The target is a bacterial carbohydrate-binding domain-containing protein: MAIDGRLNEKAWKQAAWTDAFVDIEGDKKPLPLQETRVKMLWDNQYLYIAAQIEEEHIWAYQDQKDQIVYLENDFEVFIDPDGDTENYYELEINAINNTFDLFLPKTYRKGGRAQLKWDIKGLKSAVSVDGTVNDAKDKDKRWIVEIAIPFASLATEDVQPVMPADGSEWRINFSRVNWQHEVGQDGRYSRKRNTKTGKIIPEYNWVWSPQGIINMHYPEYWGKLLFRDESAGKAR

The starting binder is a nanobody (VHH) of 116 residues: QLQLVESGGGLVQAGGSMRLSCAASGTITDYLMGWHRQAPGKQRELVAKIYDDDTSYDDSVKGRFTISRDNTKNTVYLQMNSLKVEDTAVYYCAADNLAYRSETYWGQGTQVTVSS

Predicted complex (target, then binder):
């Protein structure tokens, strides 16, 4: 399967989209202003994830490895392969295909610390844009993320990979960080500030499985991914 | 709110060394700490960062600058060696909490001027 940010392969066309994302706080907040949907597929080596991300203003300046991608608009994947709420993985990606990944042996609230030197070995990722990146003069439509994660890469020195088979179930969630923007006199995007306080207006967090609180690090509230031989990795 | 105060800047000749300090008002153990710099008329750029014992550097400073931290003193350091005129900038300390989506905490900056 080609990882090129285009979802025109026959397998992708046959895969079902998830429901549209909702606010991380669920029914306490309005529906997202811009839609996000995900498709998943798998084979004996890879988990494939595709995201269609509607966005009228596509901008990303975080282009260095190890930059904090969620300080701008991003798409995020959280994976707990055995569903025990421990030893889980996080991947973040922006509209210029810059990635940030980490492993957590346990949640931060239980004393866990991120292992930032951990990388998804053999990760393939691509982003396509229907519009323009970093051009405030026009209105964009969407960006599409295509990711292939090797199952063997979801491992550390101390944690063995969990290879799925027919009937396997993982915990997984997806998040989209969306910042309101403003455009400076130099034509550059930045996160919008409240004109009275000067503080950055807080981000939207649009997610597949609501958490009830503004914090993705509650794996017990993530969704479930059921692996079947003749279906895309459809969330249930 | 975490407050950050930089110190140690000033004037130094090219080829010289300087050490910057960033004192935090609270515990920094769980923060990703960093140094950024902004030269006149330029965008602010990341110079170095540290999380736990993991360090990362911009290519322009690799081998010349060293970031370190002392969690018992809630302080982050930037040792700058073999300084060049292009290192002239205001240097800012930054803190990000990876567990929570908060705005980056910034210090007010300290001026470093490298003369030829």
């Amino acid at each position: 399967m080609a990882i090129d940010g285009r979802l025109n392969e026959k397998a992708w066309k046959q895969a079902a989209w998830t429901d549209a994302f909702v606010d991380i706080e669920g029914d306490k907040k309005p529906l997202p202003l811009q839609e996000t949907r995900v498709k998943m597929l798998w084979d004996n080596q890879y988990l494939y994830i595709a995201a269609q991300i509607e966005e009228e203003h596509i901008w990303a300046y975080q282009d260095q490895k190890d930059q904090i991608v969620y300080l701008e608009n991003d798409f995020e994947v959280f994976i707990d392969p055995d569903g025990d709420t421990e030893n889980y993985y996080e991947l973040e990606i922006n509209a210029i295909n810059n990635t940030f990944d980490l492993f957590l042996p346990k949640t931060y609230r239980k004393g866990g610390r991120a292992q930032l030197k951990w990388d998804i070995k053999g990760l393939k990722s691509a982003v396509s844009v229907d519009g323009t990146v970093n051009d405030a003069k026009d209105k964009d439509k969407r960006w599409i993320v295509e990711i292939a994660i090797p199952f063997a890469s979801l491992a550390t020195e101390d944690v063995q990979p969990v290879m799925p088979a027919d009937g396997s179930e993982w915990r997984i969630n997806f998040s989209r960080v969306n910042w309101q923007h403003e455009v400076g006199q130099d034509g550059r995007y930045s996160r919008k500030r409240n004109t009275k306080t000067g503080k950055i207006i807080p981000e939207y967090n649009w997610v597949w499985s609501p958490q009830g609180i503004i914090n993705m690090h509650y794996p017990e509230y993530w969704g479930k991914l059921l692996f079947r031989d003749e279906s895309a990795g459809k969330a249930r | 709110q975490l407050q950050l105060v930089e110190s140690g800047g000033g004037l130094v000749q090219a080829g010289g060394s300087m050490r910057l300090s960033c004192a935090a008002s609270g515990t920094i153990t769980d923060y990703l700490m960093g140094w950024h710099r902004q030269a006149p008329g330029k965008q602010r750029e990341l110079v170095a960062k540290i999380y736990d014992d993991d360090t990362s550097y911009d290519d322009s400073v690799k081998g010349r600058f060293t970031i370190s931290r002392d969690n018992t003193k809630n302080t982050v350091y930037l040792q700058m060696n073999s300084l060049k005129v292009e290192d002239t900038a205001v240097y800012y300390c930054a803190a990000d909490n990876l567990a929570y989506r908060s705005e980056t905490y910034w210090g007010q900056g300290t001026q470093v001027t490298v003369s030829s």

The site consists largely of target loops, including the stretches from Asp63 to Ile68 and from Gly112 to Lys117. Target Tyr70 and Leu71 lie in a helix, while Glu76, Glu90, Glu92 and Val177 lie on strands. The nanobody meets this surface mainly through its CDR2 and CDR3 loops.

Numbering runs sequentially along each chain and follows no antibody scheme. All structures and binding changes here are computed, not measured. Each mutant is built on the best design so far, called the reference, and compared with it.

## Mutant 1: Asp54Thr

Binder Asp54, in CDR2, rests against target Lys117 and forms a salt bridge with it. Does the binder attach better after Asp54Thr?

Prediction: No, it is expected to attach less well, so the starting design remains the reference. The mutant cannot be placed reliably on the target. Losing the charge, or branching close to the backbone, may be responsible.

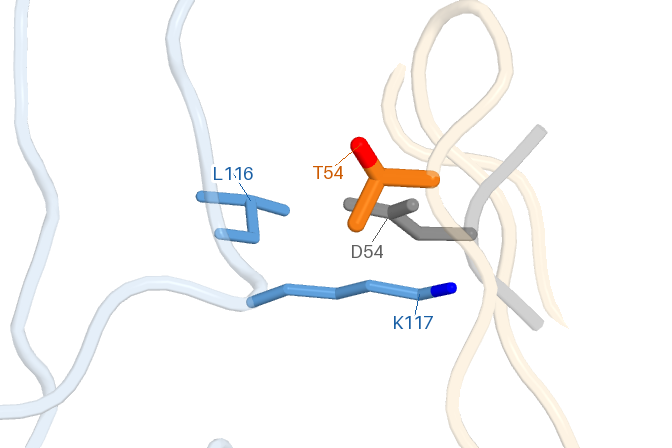
Asp54Thr beside target Leu116 and Lys117, with the old side chain gray, the new one orange and target residues blue. These views use one predicted model apiece and draw its polar contacts as dashes; a bond that most other predictions lack is treated as absent in the text.

## Mutant 2: Arg101Lys

In CDR3, binder Arg101 lies against target Tyr70, Val177 and Glu203 and forms a salt bridge with Glu76. Does Arg101Lys gain or lose affinity?

Prediction: Neither; modelled affinity is about the same, and arginine stays. Lysine keeps the contacts with Tyr70, Val177 and Glu76, though not Glu203, while binder Asp52 gains packing against target Arg113. Either long, positive side chain seems to serve similarly.

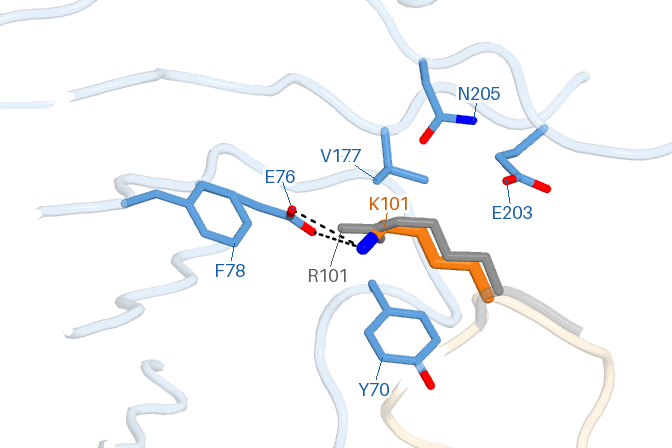
Arg101Lys among target Tyr70, Glu76, Phe78, Val177, Glu203 and Asn205.

## Mutant 3: Asp53Tyr + Ser56His + Tyr100Leu

In CDR2, binder Asp53 grazes target Lys117, and binder Ser56 hydrogen-bonds to target Asp66. Tyr100, in CDR3, brushes target Tyr70 and Asn215. What is the net effect of mutating all three?

Prediction: A net loss in computed binding, and the set is dropped. No dependable bound structure emerges. Ser56 has the clearest contact to lose, but its effect cannot be separated from the others.

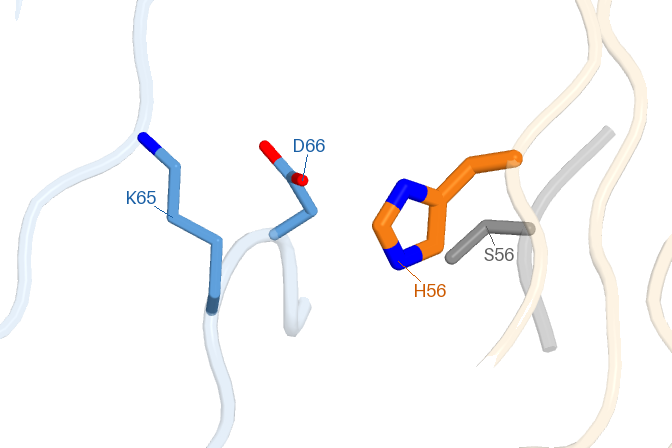
Ser56His next to target Lys65 and Asp66.

## Mutant 4: Asp52Tyr

Binder Asp52, in CDR2, forms a salt bridge with target Arg113. True or false: Asp52Tyr favors binding relative to the reference.

Prediction: True; predicted binding improves, and this mutant becomes the reference. Tyr52 packs against Arg113, and binder Arg101 gains a salt bridge with target Glu90. Binder Thr29 and Asp30 lose their respective backbone hydrogen bond and salt bridge to Arg113. An aromatic ring can lie along arginine's flat guanidinium group, which may be worth more here than charge pairs that compete with water.

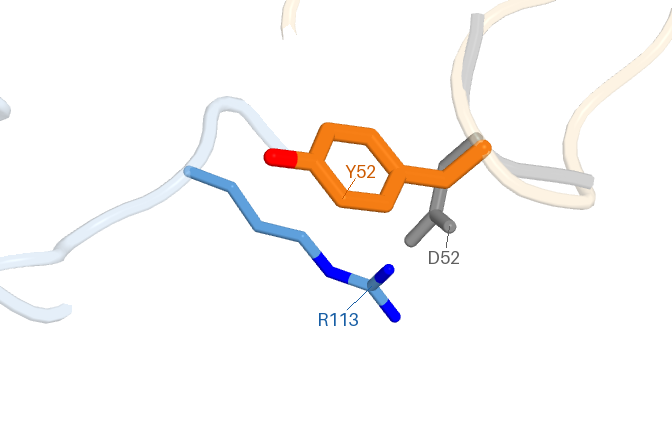
Asp52Tyr with target Arg113.

## Mutant 5: Tyr100Asn

Binder Tyr100 has no stable contact with the target in this reference. Which way does binding move with Tyr100Asn?

Prediction: Computed binding stays essentially flat, and tyrosine is retained. Asparagine finds no lasting partner either, which probably explains the indifference.

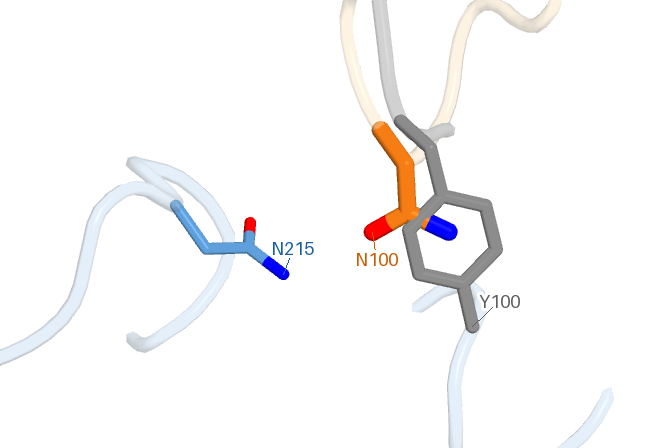
Tyr100Asn near target Asn215.

## Mutant 6: Tyr52Ala

Binder Tyr52 lies against target Arg113. Does the binder attach better after Tyr52Ala?

Prediction: No, it is predicted to attach less well, so Tyr52 stays. Alanine hardly reaches Arg113. Binder Asp30 regains its salt bridge to that residue, and binder Asp54 hydrogen-bonds to the backbone of target Leu116, but these apparently cannot make up for the ring.

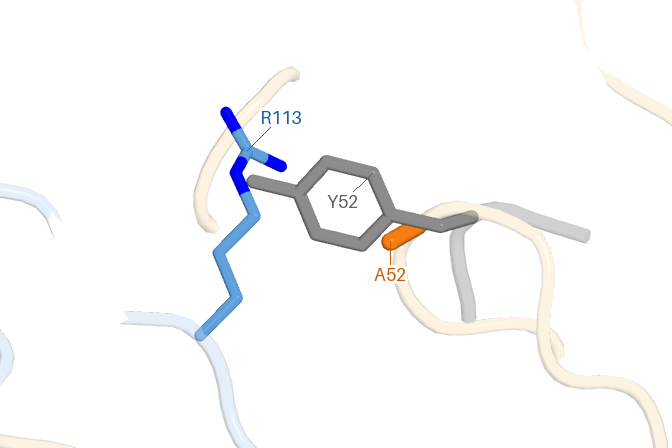
Tyr52Ala with target Arg113.

## Mutant 7: Tyr51Phe + Tyr52Leu + Arg101Lys

Binder Tyr51, in CDR2, contacts target Arg113, Ala114 and Leu116 and hydrogen-bonds to the Ala114 backbone. Binder Tyr52 also meets Arg113. Binder Arg101 touches target Tyr70 and forms salt bridges with Glu76, Glu90 and Glu92. Does this triple mutant gain or lose affinity?

Prediction: It loses a great deal of predicted affinity and is set aside. Its position on the target is uncertain. Since Arg101Lys alone is neutral in an earlier reference, suspicion falls on the missing hydroxyl at 51 and ring at 52, though neither mutation is tested alone.

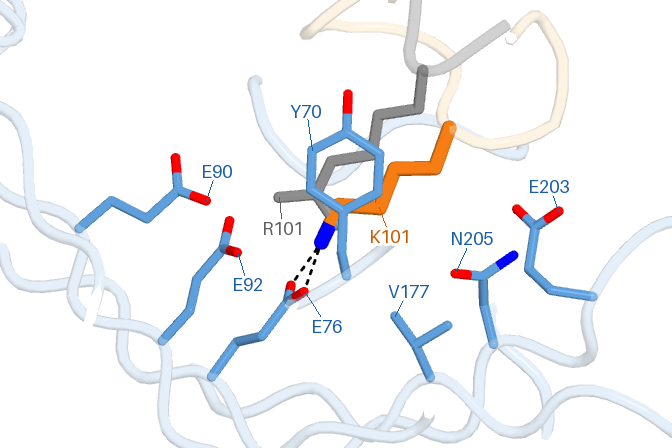
Arg101Lys amid target residues including Tyr70, Glu76, Glu90 and Glu92.

## Mutant 8: Asp53Glu

Binder Asp53 has no consistent partner on the target. What is the net effect of lengthening it with Asp53Glu?

Prediction: There is no appreciable effect on modelled binding, and Asp53 stays. Glu53 does form a salt bridge with target Arg113, but the cost of shedding water and ordering a flexible side chain may cancel the benefit.

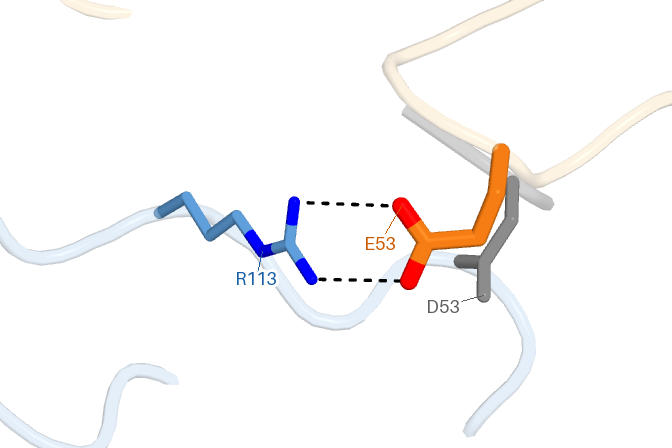
Asp53Glu beside target Arg113.

## Mutant 9: Tyr52Glu + Asp54Ile + Arg101Thr

Binder Tyr52 and Asp54 lean on target Arg113 and Lys117, respectively, while binder Arg101 engages target Tyr70, Glu76, Glu90 and Glu92. True or false: these mutations together favor binding.

Prediction: False; they are computed to disfavor it strongly, and the reference stands. No trustworthy arrangement of the complex is found. Removing the ring at 52, branching at 54 and shortening 101 could each contribute.

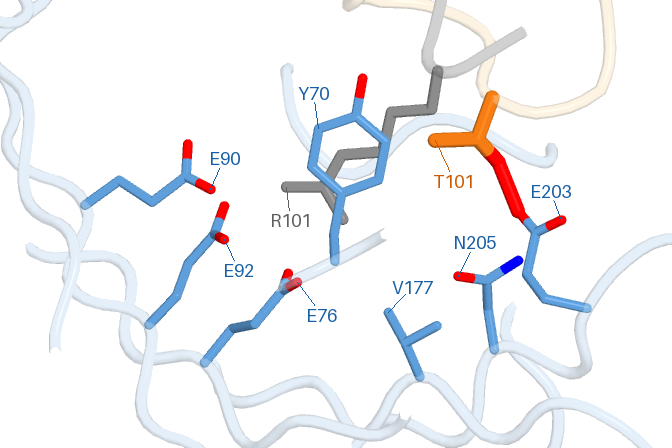
Arg101Thr with target residues including Tyr70, Glu76, Glu90 and Glu92.

## Mutant 10: Tyr51Asp + Leu98Val + Glu103Val

Binder Tyr51 sits against target Arg113, Ala114 and Leu116. In CDR3, Leu98 also touches target Leu116, and Glu103 touches target Ile200. Which way does binding move when all three change?

Prediction: Predicted binding moves sharply downward, and none is kept. The new contacts cannot be read with confidence. A charge at 51 plausibly suits the nonpolar Ala114 and Leu116 poorly, but either valine may share the blame.

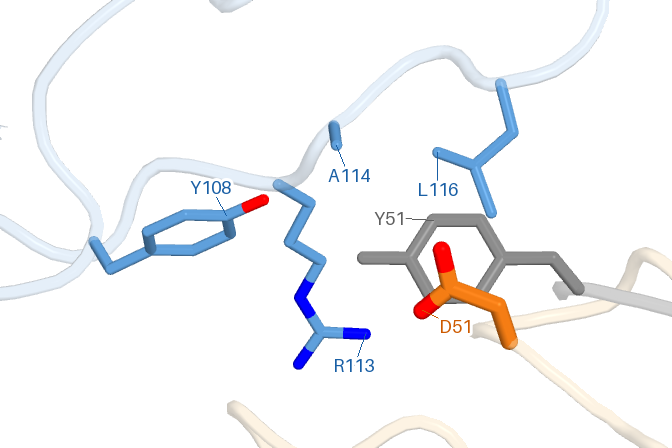
Tyr51Asp among target Tyr108, Arg113, Ala114 and Leu116.

## Mutant 11: Asp54Gln + Thr55Ile + Glu103Asp

Binder Asp54 rests on target Lys117, which its CDR2 neighbor Thr55 only skims. Binder Glu103 contacts target Ile200. Does the binder attach better after these mutations?

Prediction: Yes, it is expected to attach better, and all three enter the reference. Gln54 hydrogen-bonds to the backbone of target Ala114 and Leu116, Ile55 still only skims Lys117, and Asp103 forms a salt bridge with target Arg191.

Elsewhere, binder Arg101 gains a hydrogen bond to target Asn205, while binder Gln43, Leu46 and Asp58 lose contacts with target Arg188, Gln67 and Gln64, respectively. Glutamine's reach and its ability to donate hydrogen bonds offer a plausible explanation, but the credit belongs to the set.

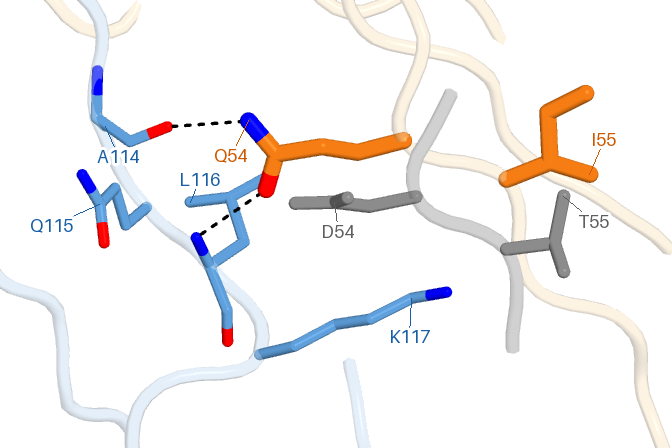
Asp54Gln + Thr55Ile alongside target Ala114, Gln115, Leu116 and Lys117.

## Mutant 12: Leu98Thr

Binder Leu98 now nestles against target Tyr108 and Leu116. Does Leu98Thr gain or lose affinity?

Prediction: It loses modelled affinity by a wide margin, so leucine stays. The mutant has no well-defined placement. Threonine is shorter and more polar, and probably cannot cover these hydrophobic side chains as leucine does.

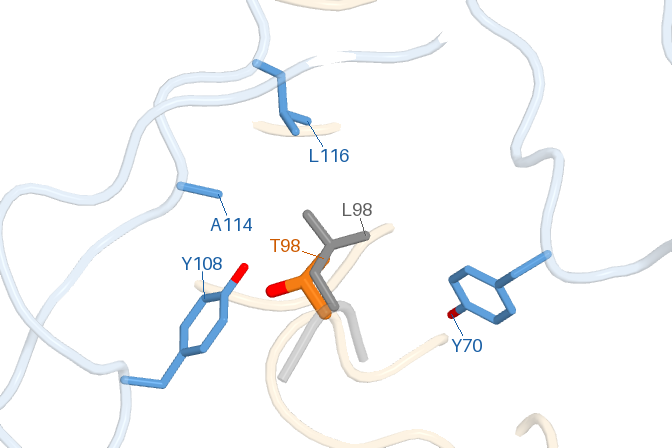
Leu98Thr among target Tyr70, Tyr108, Ala114 and Leu116.

## Mutant 13: Gln54Ile

Binder Gln54 hydrogen-bonds to the backbone of target Ala114 and Leu116. What is the net effect of Gln54Ile?

Prediction: A large net loss in predicted binding, so glutamine is retained. The bound geometry is uncertain, but isoleucine's side chain cannot make those bonds. Like threonine in mutant 1, it also branches at the beta carbon, suggesting that this position prefers polar residues without such a branch.

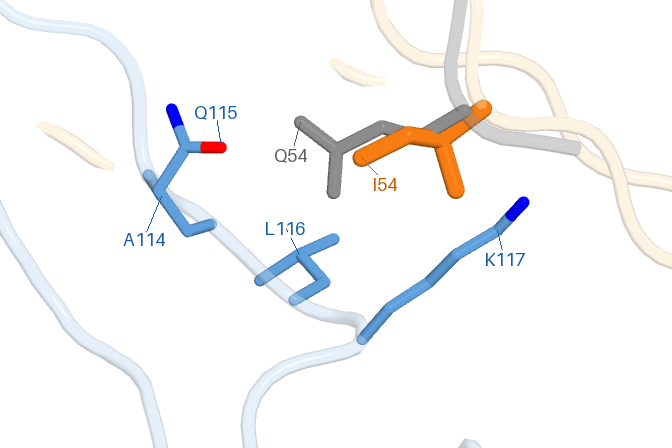
Gln54Ile beside target Ala114, Gln115, Leu116 and Lys117.

## Mutant 14: Leu98Asp

Binder Leu98 presents a nonpolar surface to target Tyr108 and Leu116. True or false: Leu98Asp favors binding.

Prediction: False; computed binding is far weaker, and the reference is unchanged. There is no reliable complex to inspect. As with threonine, lost hydrophobic packing is the likely cause, and nearby target glutamates may also repel the new charge.

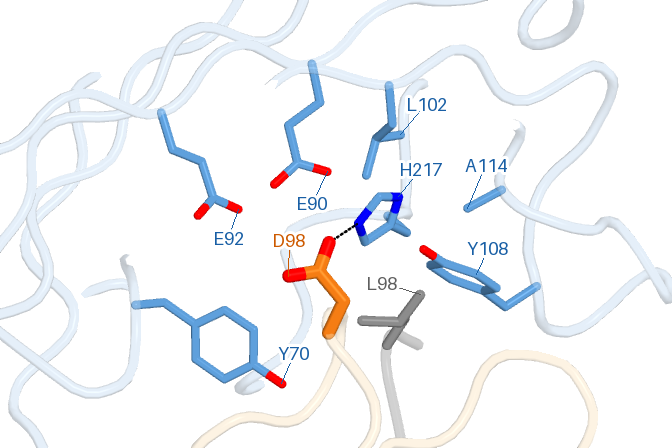
Leu98Asp with target residues including Tyr70, Glu90, Glu92 and Tyr108.

## Mutant 15: Asn97Ser

Binder Asn97, in CDR3, makes only glancing contact with target Tyr70. Which way does binding move with Asn97Ser?

Prediction: Modelled binding stays about level, and Asn97 remains. Ser97 hydrogen-bonds to Tyr70 through its backbone, as asparagine does in the starting design, so the side chain may matter little.

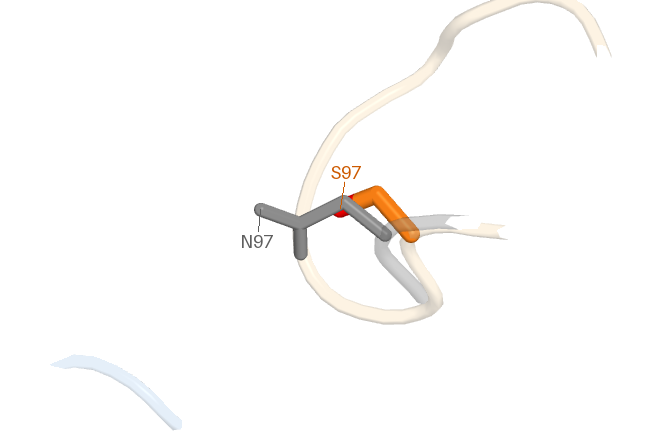
Asn97Ser, with no target residue close enough to be drawn.

## Mutant 16: Asp96Phe

Binder Asp96, in CDR3, sits against target Ile68. Does the binder attach better after Asp96Phe?

Prediction: Yes, it is predicted to attach better, and this becomes the reference. Phe96 covers both Ile68 and target Leu71, nonpolar residues that probably suit a ring better than a carboxylate.

Binder Asp58 recovers its hydrogen bond to target Gln64, and binder Tyr100 and Arg101 settle against target Asn215 and Tyr70, respectively. In exchange, binder Leu98, Arg101 and Asp103 give up their respective contacts with target Leu116, Asn205 and Arg191.

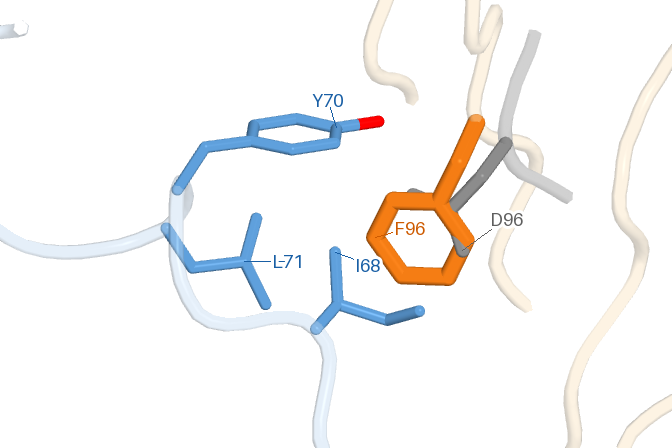
Asp96Phe next to target Ile68, Tyr70 and Leu71.

## Mutant 17: Arg101Tyr

Binder Arg101 touches target Tyr70 and forms a salt bridge with Glu76. Does Arg101Tyr gain or lose affinity?

Prediction: It gains predicted affinity and is carried forward. Tyr101 packs against target Tyr70, Glu76 and Val177 and makes hydrogen bonds with Glu76, Glu90 and Glu92. Binder Ser102 also comes to rest on target Pro202. This acidic patch apparently needs no positive charge: a ring tipped with a hydroxyl may satisfy its nonpolar and polar parts better than arginine or lysine.

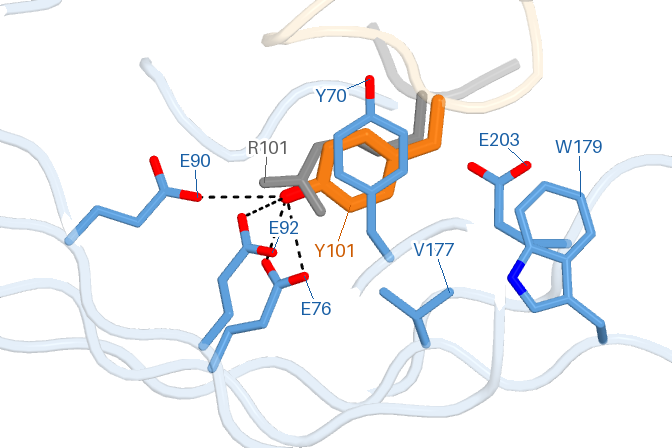
Arg101Tyr among target Tyr70, Glu76, Glu90, Glu92, Val177, Trp179 and Glu203.

## What the target wants

The best design overall carries Asp52Tyr + Asp54Gln + Thr55Ile + Asp96Phe + Arg101Tyr + Glu103Asp. Its interface is modelled with confidence, and its predicted binding is far better than that of the starting design.

Its sequence is: QLQLVESGGGLVQAGGSMRLSCAASGTITDYLMGWHRQAPGKQRELVAKIYYDQISYDDSVKGRFTISRDNTKNTVYLQMNSLKVEDTAVYYCAAFNLAYYSDTYWGQGTQVTVSS

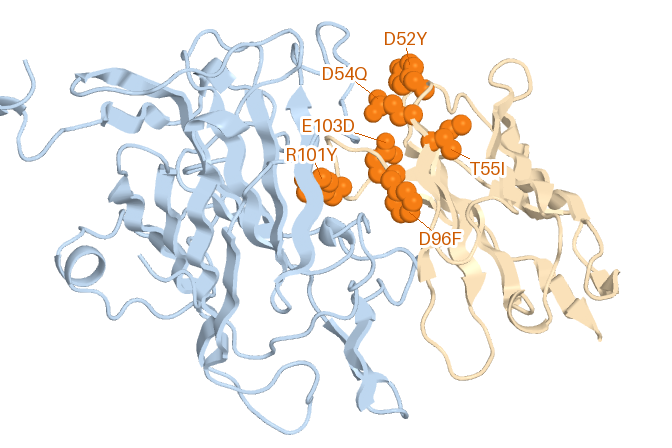
The whole final complex, with the target pale blue, the binder pale orange and side chains that differ from the start as orange spheres.

In CDR2, the predictions favor tyrosine at 52 against target Arg113, and glutamine at 54 reaching the backbone of target Ala114 and Leu116. Binder Tyr51 packs and hydrogen-bonds along the same loop and looks worth keeping, although it is only mutated in combinations.

In CDR3, they favor phenylalanine at 96 over target Ile68 and Leu71, leucine at 98 against target Tyr108, and tyrosine at 101, with its ring on target Tyr70 and Val177 and its hydroxyl among the glutamates. Binder positions 53, 97 and 100 tolerate the single mutations tried, while the separate value of Ile55 and Asp103 is unknown.

The predictions argue against trimming binder position 52 to alanine, placing a beta-branched residue at 54, or putting a short polar or acidic residue at 98. They also give little reason to add salt bridges for their own sake: at 52, 96 and 101, they favor a well-packed aromatic ring over the original charged side chain.